The binder covers a largely helical surface of NSF attachment protein beta from Pseudocrenilabrinae, where aromatic and aliphatic side chains lie among several lysines. It is a 73-residue minibinder with three helices. Every structure, and every gain, loss or lack of change described here, is calculated rather than measured.

Target sequence: MKWSLSDAHSAKPDGLYSWIICFVYSLWVKNCHKISCLCLFSSANKCLLKVGHYSAQLEQYQKAIEIYEQVAMSTMDNPLLKYNAKEYFFKASLCHFIVDELNAKLAIEKYEEMFPAFSDSRELKLLKKLLEAHEEQNSEAFTEAVKEFDFVSRLDQWLTTMLLRIKKTIQGDAGDLK

Starting binder: GPELKRKVKRLANRMLRIFDLAEEAVAKGEAKEAEEIMREKYLEFLEMEKKGMSLEESVELAMEAVEKLEEIL

Backbone model:
């Protein structure tokens, strides 16, 4: 799959989404802790995941991180859903990584301690390769790791966008590699 | 209580549909009215939160917002 910065910037629907995100975040994250024990919160988690998805697209990474961590922690204790938690920890890790490489390393250590199965995931193996490539400022190694991951599991648009944002922070990758 | 739990579940399901409809509206360039509604409702939420808004009041405000968005989306 071809990497392009234009995918990350083609649409910035920040008006309506920004207000929906603010409202849903205020309702669910700030006020729903009193009802988070409800066995009927499955739809609330789906709603939160939508907010996390769009928050990250709009570069509101702290909001996305809070959401993905909250859903991951509620999911990892559910025997029917616990294997889904690796995806949410992965998404939180990517958001940390876009903000700061050190934040990603610290977050991953925390997530591995909380959810040991995360250590065996393909997602974490990718993150570790990306951290290594990023530390070495090796844009080619970064891209190769992503291509290997994409071959086994097709990247969706959201993940492609986040990975491109991380790659853009590599010194020497000035965006002329379209 | 149990009634509030049912309202929250219905609200969450309706909000999920609102996200889908909003994506369509933005793609069509028809999002301005919905944006104004959400801005107004969020500002109203912040005002009520200053006054000590209860969870039930928060849910009712969200239901009002969802109703308006469903009407125009």
């Amino acid at each position: 799959m071809k990497w392009s910065l234009s995918d990350a910037h083609s649409a910035k629907p920040d008006g309506l989404y920004s207000w929906i995100i603010c409202f849903v975040y205020s309702l669910w994250v700030k006020n729903c802790h009193k009802i988070s024990c409800l066995c009927l919160f499955s739809s609330a988690n789906k709603c939160l995941l939508k907010v996390g998805h769009y928050s990250a697209q709009l570069e509101q990474y702290q909001k996305a991180i809070e959401i993905y961590e909250q859903v991951a922690m509620s999911t990892m204790d559910n025997p029917l859903l616990k294997y889904n938690a690796k995806e949410y920890f992965f998404k939180a890790s990517l958001c940390h990584f876009i903000v700061d490489e050190l934040n990603a390393k610290l977050a991953i250590e925390k997530y591995e301690e909380m959810f040991p199965a995360f250590s065996d995931s393909r997602e974490l193996k990718l993150l570790k390769k990306l951290l290594e490539a990023h530390e070495e400022q090796n844009s080619e190694a970064f891209t190769e790791a992503v291509k290997e991951f994409d071959f086994v599991s097709r990247l969706d648009q959201w993940l492609t966008t986040m990975l491109l944002r991380i790659k853009k922070t590599i010194q020497g990758d000035a965006g002329d590699l379209k | 209580g149990p009634e509030l739990k049912r309202k929250v579940k219905r609200l969450a399901n309706r909000m999920l549909r609102i996200f889908d409809l909003a994506e369509e509206a933005v793609a069509k360039g028809e999002a301005k009215e919905a944006e104004e509604i959400m801005r107004e409702k969020y500002l109203e939420f912040l005002e009520m939160e200053k006054k000590g808004m209860s969870l039930e009041e928060s849910v009712e405000l969200a239901m009002e917002a969802v109703e308006k968005l469903e009407e125009i989306l």

Each mutant carries replacements in the binder and is compared with the baseline, the best design up to that point.

Ser58→Gln, in helix 3, is predicted to stabilize the complex. Serine only grazes target Leu27, whereas glutamine rests against it and hydrogen-bonds to target Asn31. The longer side chain probably bridges a gap that serine cannot. Gln58 enters the baseline.

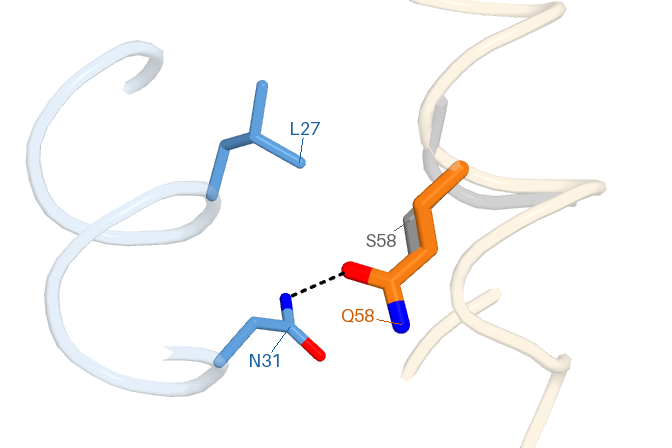
Ser58→Gln beside target Leu27 and Asn31, with the old side chain gray, the new one orange and target residues blue. Throughout, dashed lines are the polar contacts of just the one model drawn; the text counts only contacts that most of the models share.

Phe19→Tyr, in helix 1, is expected to reduce affinity sharply. Phenylalanine sits among target Ile20, Val24, Lys50 and Tyr54, and the mutant yields no reliable binding arrangement. This mostly nonpolar site may lack room or a partner for the added hydroxyl. Phe19 stays.

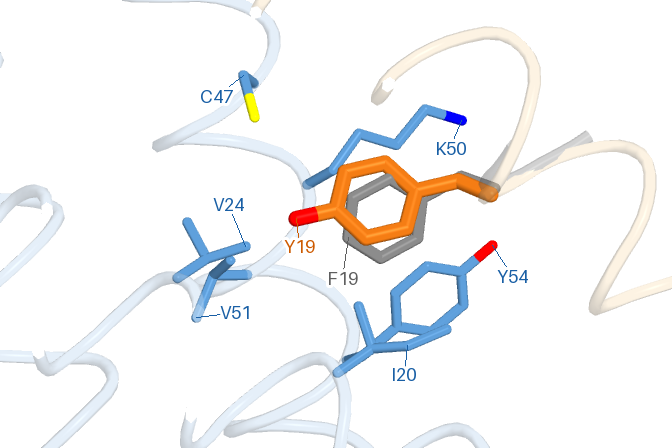
Phe19→Tyr among target Ile20, Val24, Lys50 and Tyr54.

Together, Ala12→His in helix 1 and Arg39→Tyr in helix 2 are predicted to destabilize the complex severely. In the baseline, Ala12 meets target Trp28 and Ser43, and Arg39 lies against target Trp19. The mutant cannot be placed with confidence, so its contacts offer no explanation. Both replacements are dropped.

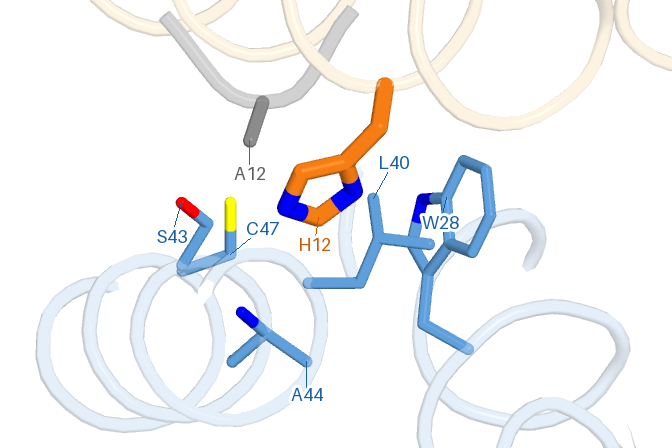
Ala12→His with target Trp28, Leu40, Ser43 and Cys47.

With Leu16→Phe, in helix 1, affinity is expected to fall. Leucine touches target Lys46, Cys47 and Lys50; phenylalanine keeps the lysines but loses the cysteine. A flat ring seems to fit here less well than branched leucine, which remains.

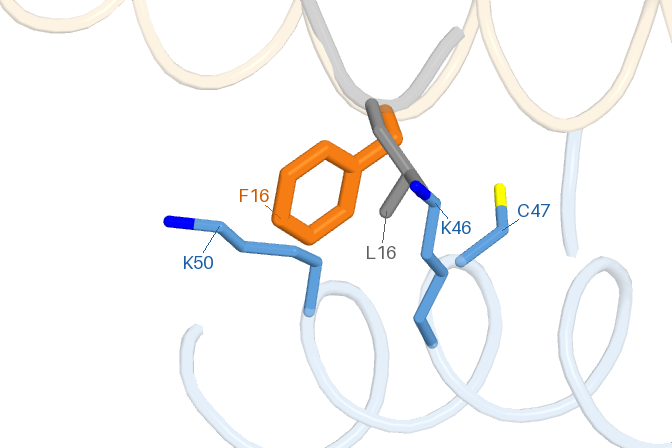
Leu16→Phe against target Lys46, Cys47 and Lys50.

Pairing Ala12→Leu with Glu49→Asn, in helix 2, is predicted to stabilize the complex. Where alanine meets target Trp28 and Ser43, leucine reaches target Leu40, Ser43, Ala44 and Cys47. Asn49 stays against target Lys30, with a hydrogen bond replacing the salt bridge, while binder Asp20 loses its salt bridge to target Lys50. Fuller nonpolar packing may outweigh the lost charge pairs, though neither replacement is tested alone. Both join the baseline.

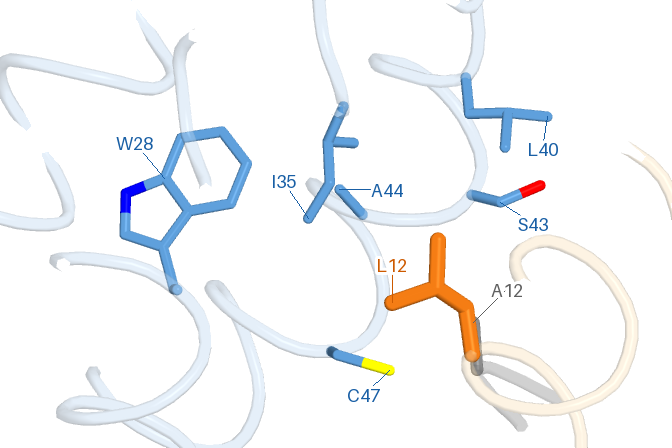
Ala12→Leu amid target Trp28, Leu40, Ser43, Ala44 and Cys47.

Ala62→Met, in helix 3, leaves predicted affinity essentially unchanged. Either side chain contacts target Phe23, so the extra length finds no new partner. Elsewhere, binder Tyr42 gains a hydrogen bond to target Ser26 as binder Asn49 loses its own to target Lys30. The baseline keeps alanine.

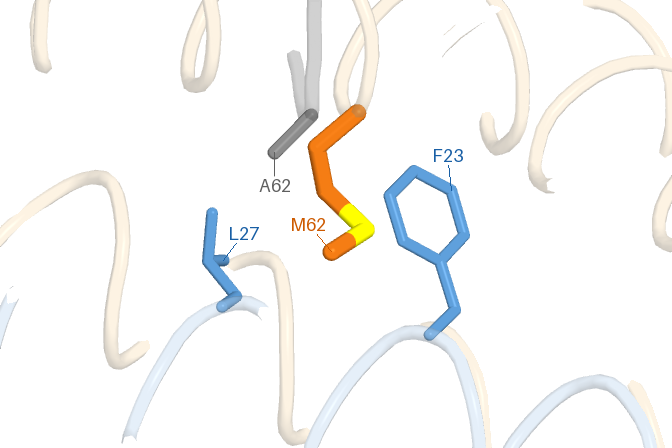
Ala62→Met near target Phe23 and Leu27.

A mutant carrying Ala22→Pro in helix 1 and Ala34→Ser in helix 2 is expected to lose much of its affinity. Both alanines touch target Leu16, and Ala22 also meets target Tyr17; after replacement, no dependable complex emerges. Proline may distort the helix, and serine may bring unwelcome polarity to a greasy contact. Neither is retained.

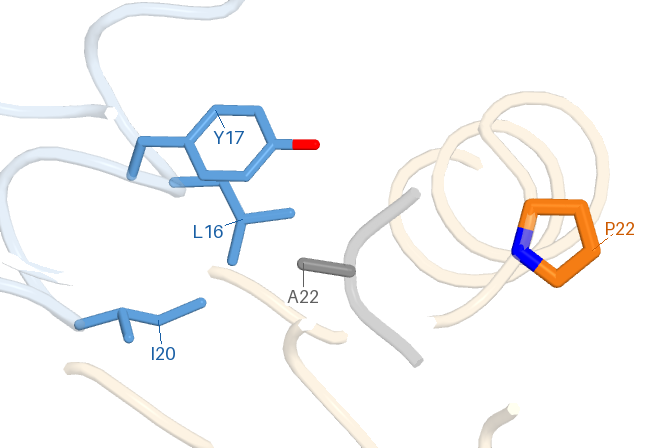
Ala22→Pro, overlaid on the baseline pose, near target Leu16, Tyr17 and Ile20.

Val8→Ser, in helix 1, is predicted to destabilize the complex. Valine nestles against target Leu38 and Leu40, while serine merely brushes the latter. A small polar group presumably covers these leucines poorly, and Val8 stays.

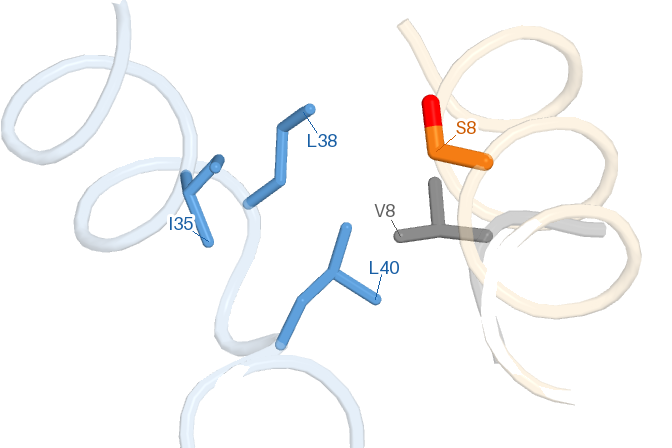
Val8→Ser facing target Ile35, Leu38 and Leu40.

Combining Glu35→Pro in helix 2 with Ala65→Phe in helix 3 is expected to reduce affinity. Glutamate lies along target Gly15, Leu16 and Trp19, but proline hardly reaches even the tryptophan. Phe65 makes fuller contact with target Phe23 than alanine does, yet binder Met38 loses that ring and target Ile20. Proline may unsettle helix 2, although the two effects cannot be separated. The baseline stands.

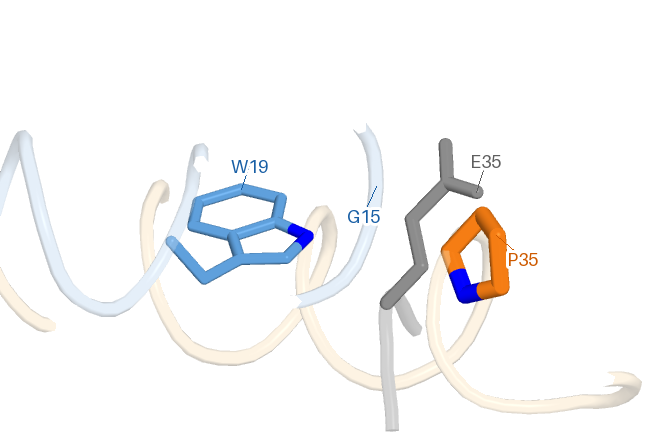
Glu35→Pro by target Gly15 and Trp19, with the baseline binder overlaid on the mutant pose.

For Leu12→Arg, the prediction is a strongly destabilized complex. Arginine hydrogen-bonds to target Ser43 and touches target Trp28, but gives up target Leu40 and Ala44. Binder Lys5, Val8 and Lys9 also lose target Leu40, suggesting that a long, charged side chain disrupts the whole nonpolar cluster. Leu12 is kept.

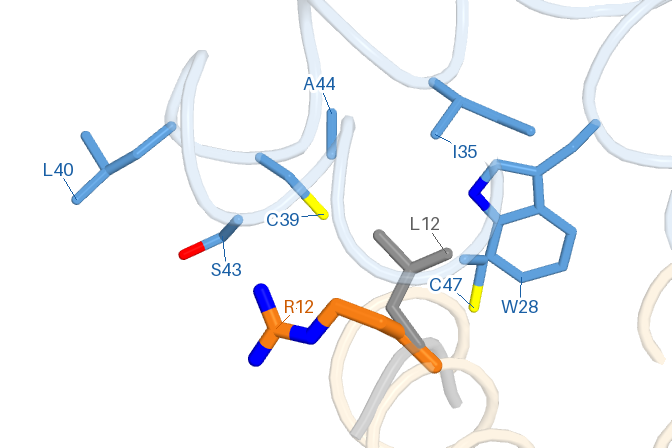
Leu12→Arg among target Trp28, Leu40, Ser43, Ala44 and Cys47.

Lys5→Glu in helix 1, made alongside Arg39→Thr, is expected to reduce affinity greatly. Lysine lies across target Leu38 and Leu40, whereas glutamate only skims target Cys39 and Leu40. Threonine preserves the contact with target Trp19 and adds a hydrogen bond to it. Looser packing around the leucines could contribute, as could the shift toward negative charge that both replacements cause. The pair is discarded.

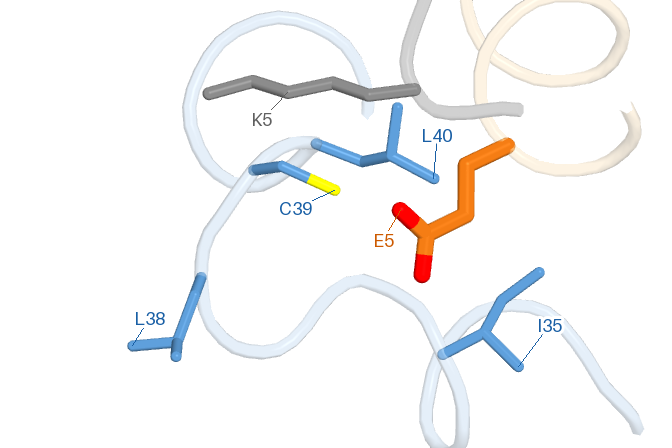
Lys5→Glu next to target Leu38, Cys39 and Leu40.

Phe19→Gln is predicted to destabilize the complex drastically. The baseline ring is surrounded by target Ile20, Val24, Lys50, Val51 and Tyr54, and with glutamine the binder finds no convincing placement. Taken with the tyrosine mutant, this suggests a site suited to a large side chain without a polar tip. Phenylalanine remains.

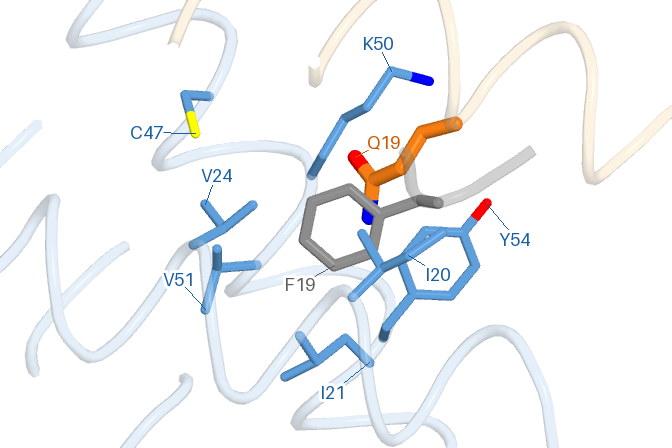
Phe19→Gln with target Ile20, Val24, Lys50, Val51 and Tyr54.

Lys5→Ala has little effect on expected affinity. Alanine holds on to target Leu38 and lets go of target Leu40, while binder Asp20 regains its salt bridge to target Lys50. Lys5 thus appears dispensable, so its removal alone probably does not explain the result for Lys5→Glu with Arg39→Thr. The baseline is unaltered.

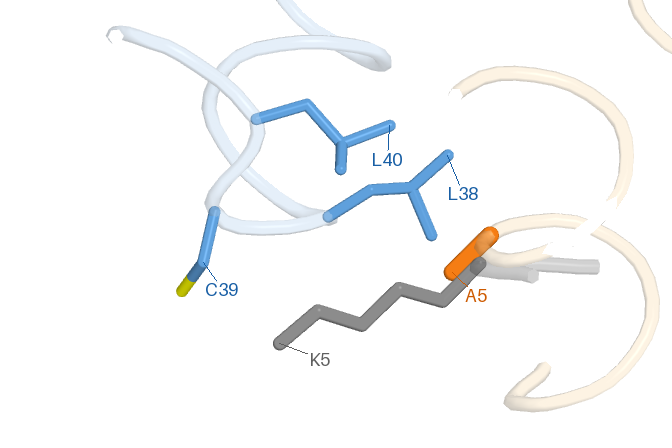
Lys5→Ala beside target Leu38, Cys39 and Leu40.

Leu4→Glu, early in helix 1, is expected to enhance affinity substantially. Leucine contacts target Leu38, whereas glutamate lies against target Lys34. Opposite charges plausibly help, although no salt bridge is modelled between them. Farther along, binder Met15 gains target Trp28, binder Ile18 gains target Phe23, and binder Glu23 forms a salt bridge with target Lys50, so some benefit may come from the helix settling differently. Glu4 is carried forward.

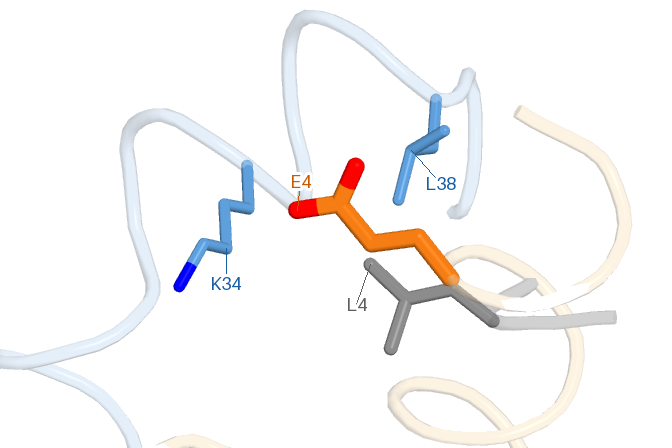
Leu4→Glu near target Lys34 and Leu38.

Lys5→Met with Glu35→Leu is predicted to destabilize the complex heavily. In the baseline, Lys5 touches target Leu38 and Leu40 and hydrogen-bonds to the backbone of the former, while Glu35 covers target Gly15, Leu16 and Trp19. The mutant gives no trustworthy bound structure, leaving the cause unresolved. Neither replacement is adopted.

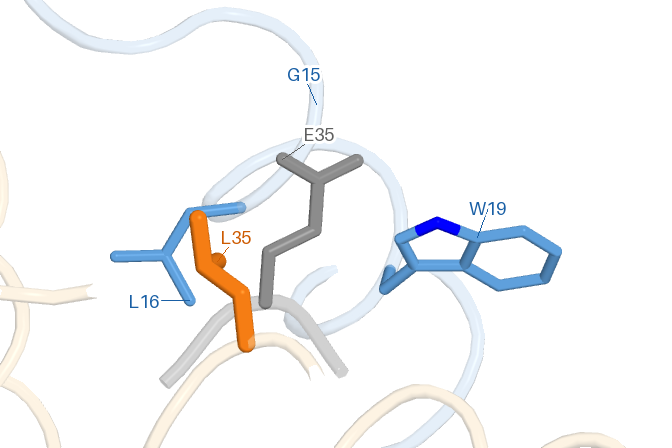
Glu35→Leu, overlaid on the baseline pose, by target Gly15, Leu16 and Trp19.

The best design overall carries Leu4→Glu, Ala12→Leu, Glu49→Asn and Ser58→Gln. Its interface is modelled with confidence, and its complex is predicted to be far more stable than the starting one.

Final binder: GPEEKRKVKRLLNRMLRIFDLAEEAVAKGEAKEAEEIMREKYLEFLEMNKKGMSLEEQVELAMEAVEKLEEIL

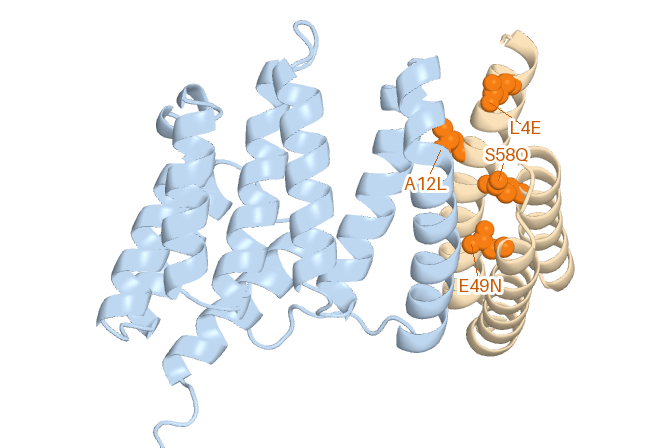
The final complex, with the target pale blue, the binder pale orange and side chains that differ from the start as orange spheres.

Against this target, the predictions favor a nonpolar stripe on binder helix 1: valine at 8 against target Leu38 and Leu40, leucines at 12 and 16 around target Cys47, and phenylalanine at 19 between target Ile20, Val24 and Tyr54. On helix 2, binder Met38, Tyr42 and Phe45 cover target Phe23, though none is tested by replacement. Polar side chains suit the flanking sites, with glutamate at 4 beside target Lys34 and glutamine at 58 reaching target Asn31. Asparagine at 49 bonds to target Lys30, but is supported only jointly with Leu12.

The predictions disfavor serine at binder position 8, arginine at 12, phenylalanine at 16 and polar groups at 19. Prolines within the helices and replacements at 35 or 39 also look risky, on the evidence of paired changes only. Extra bulk at 62 or a shorter side chain at 5 brings no expected gain.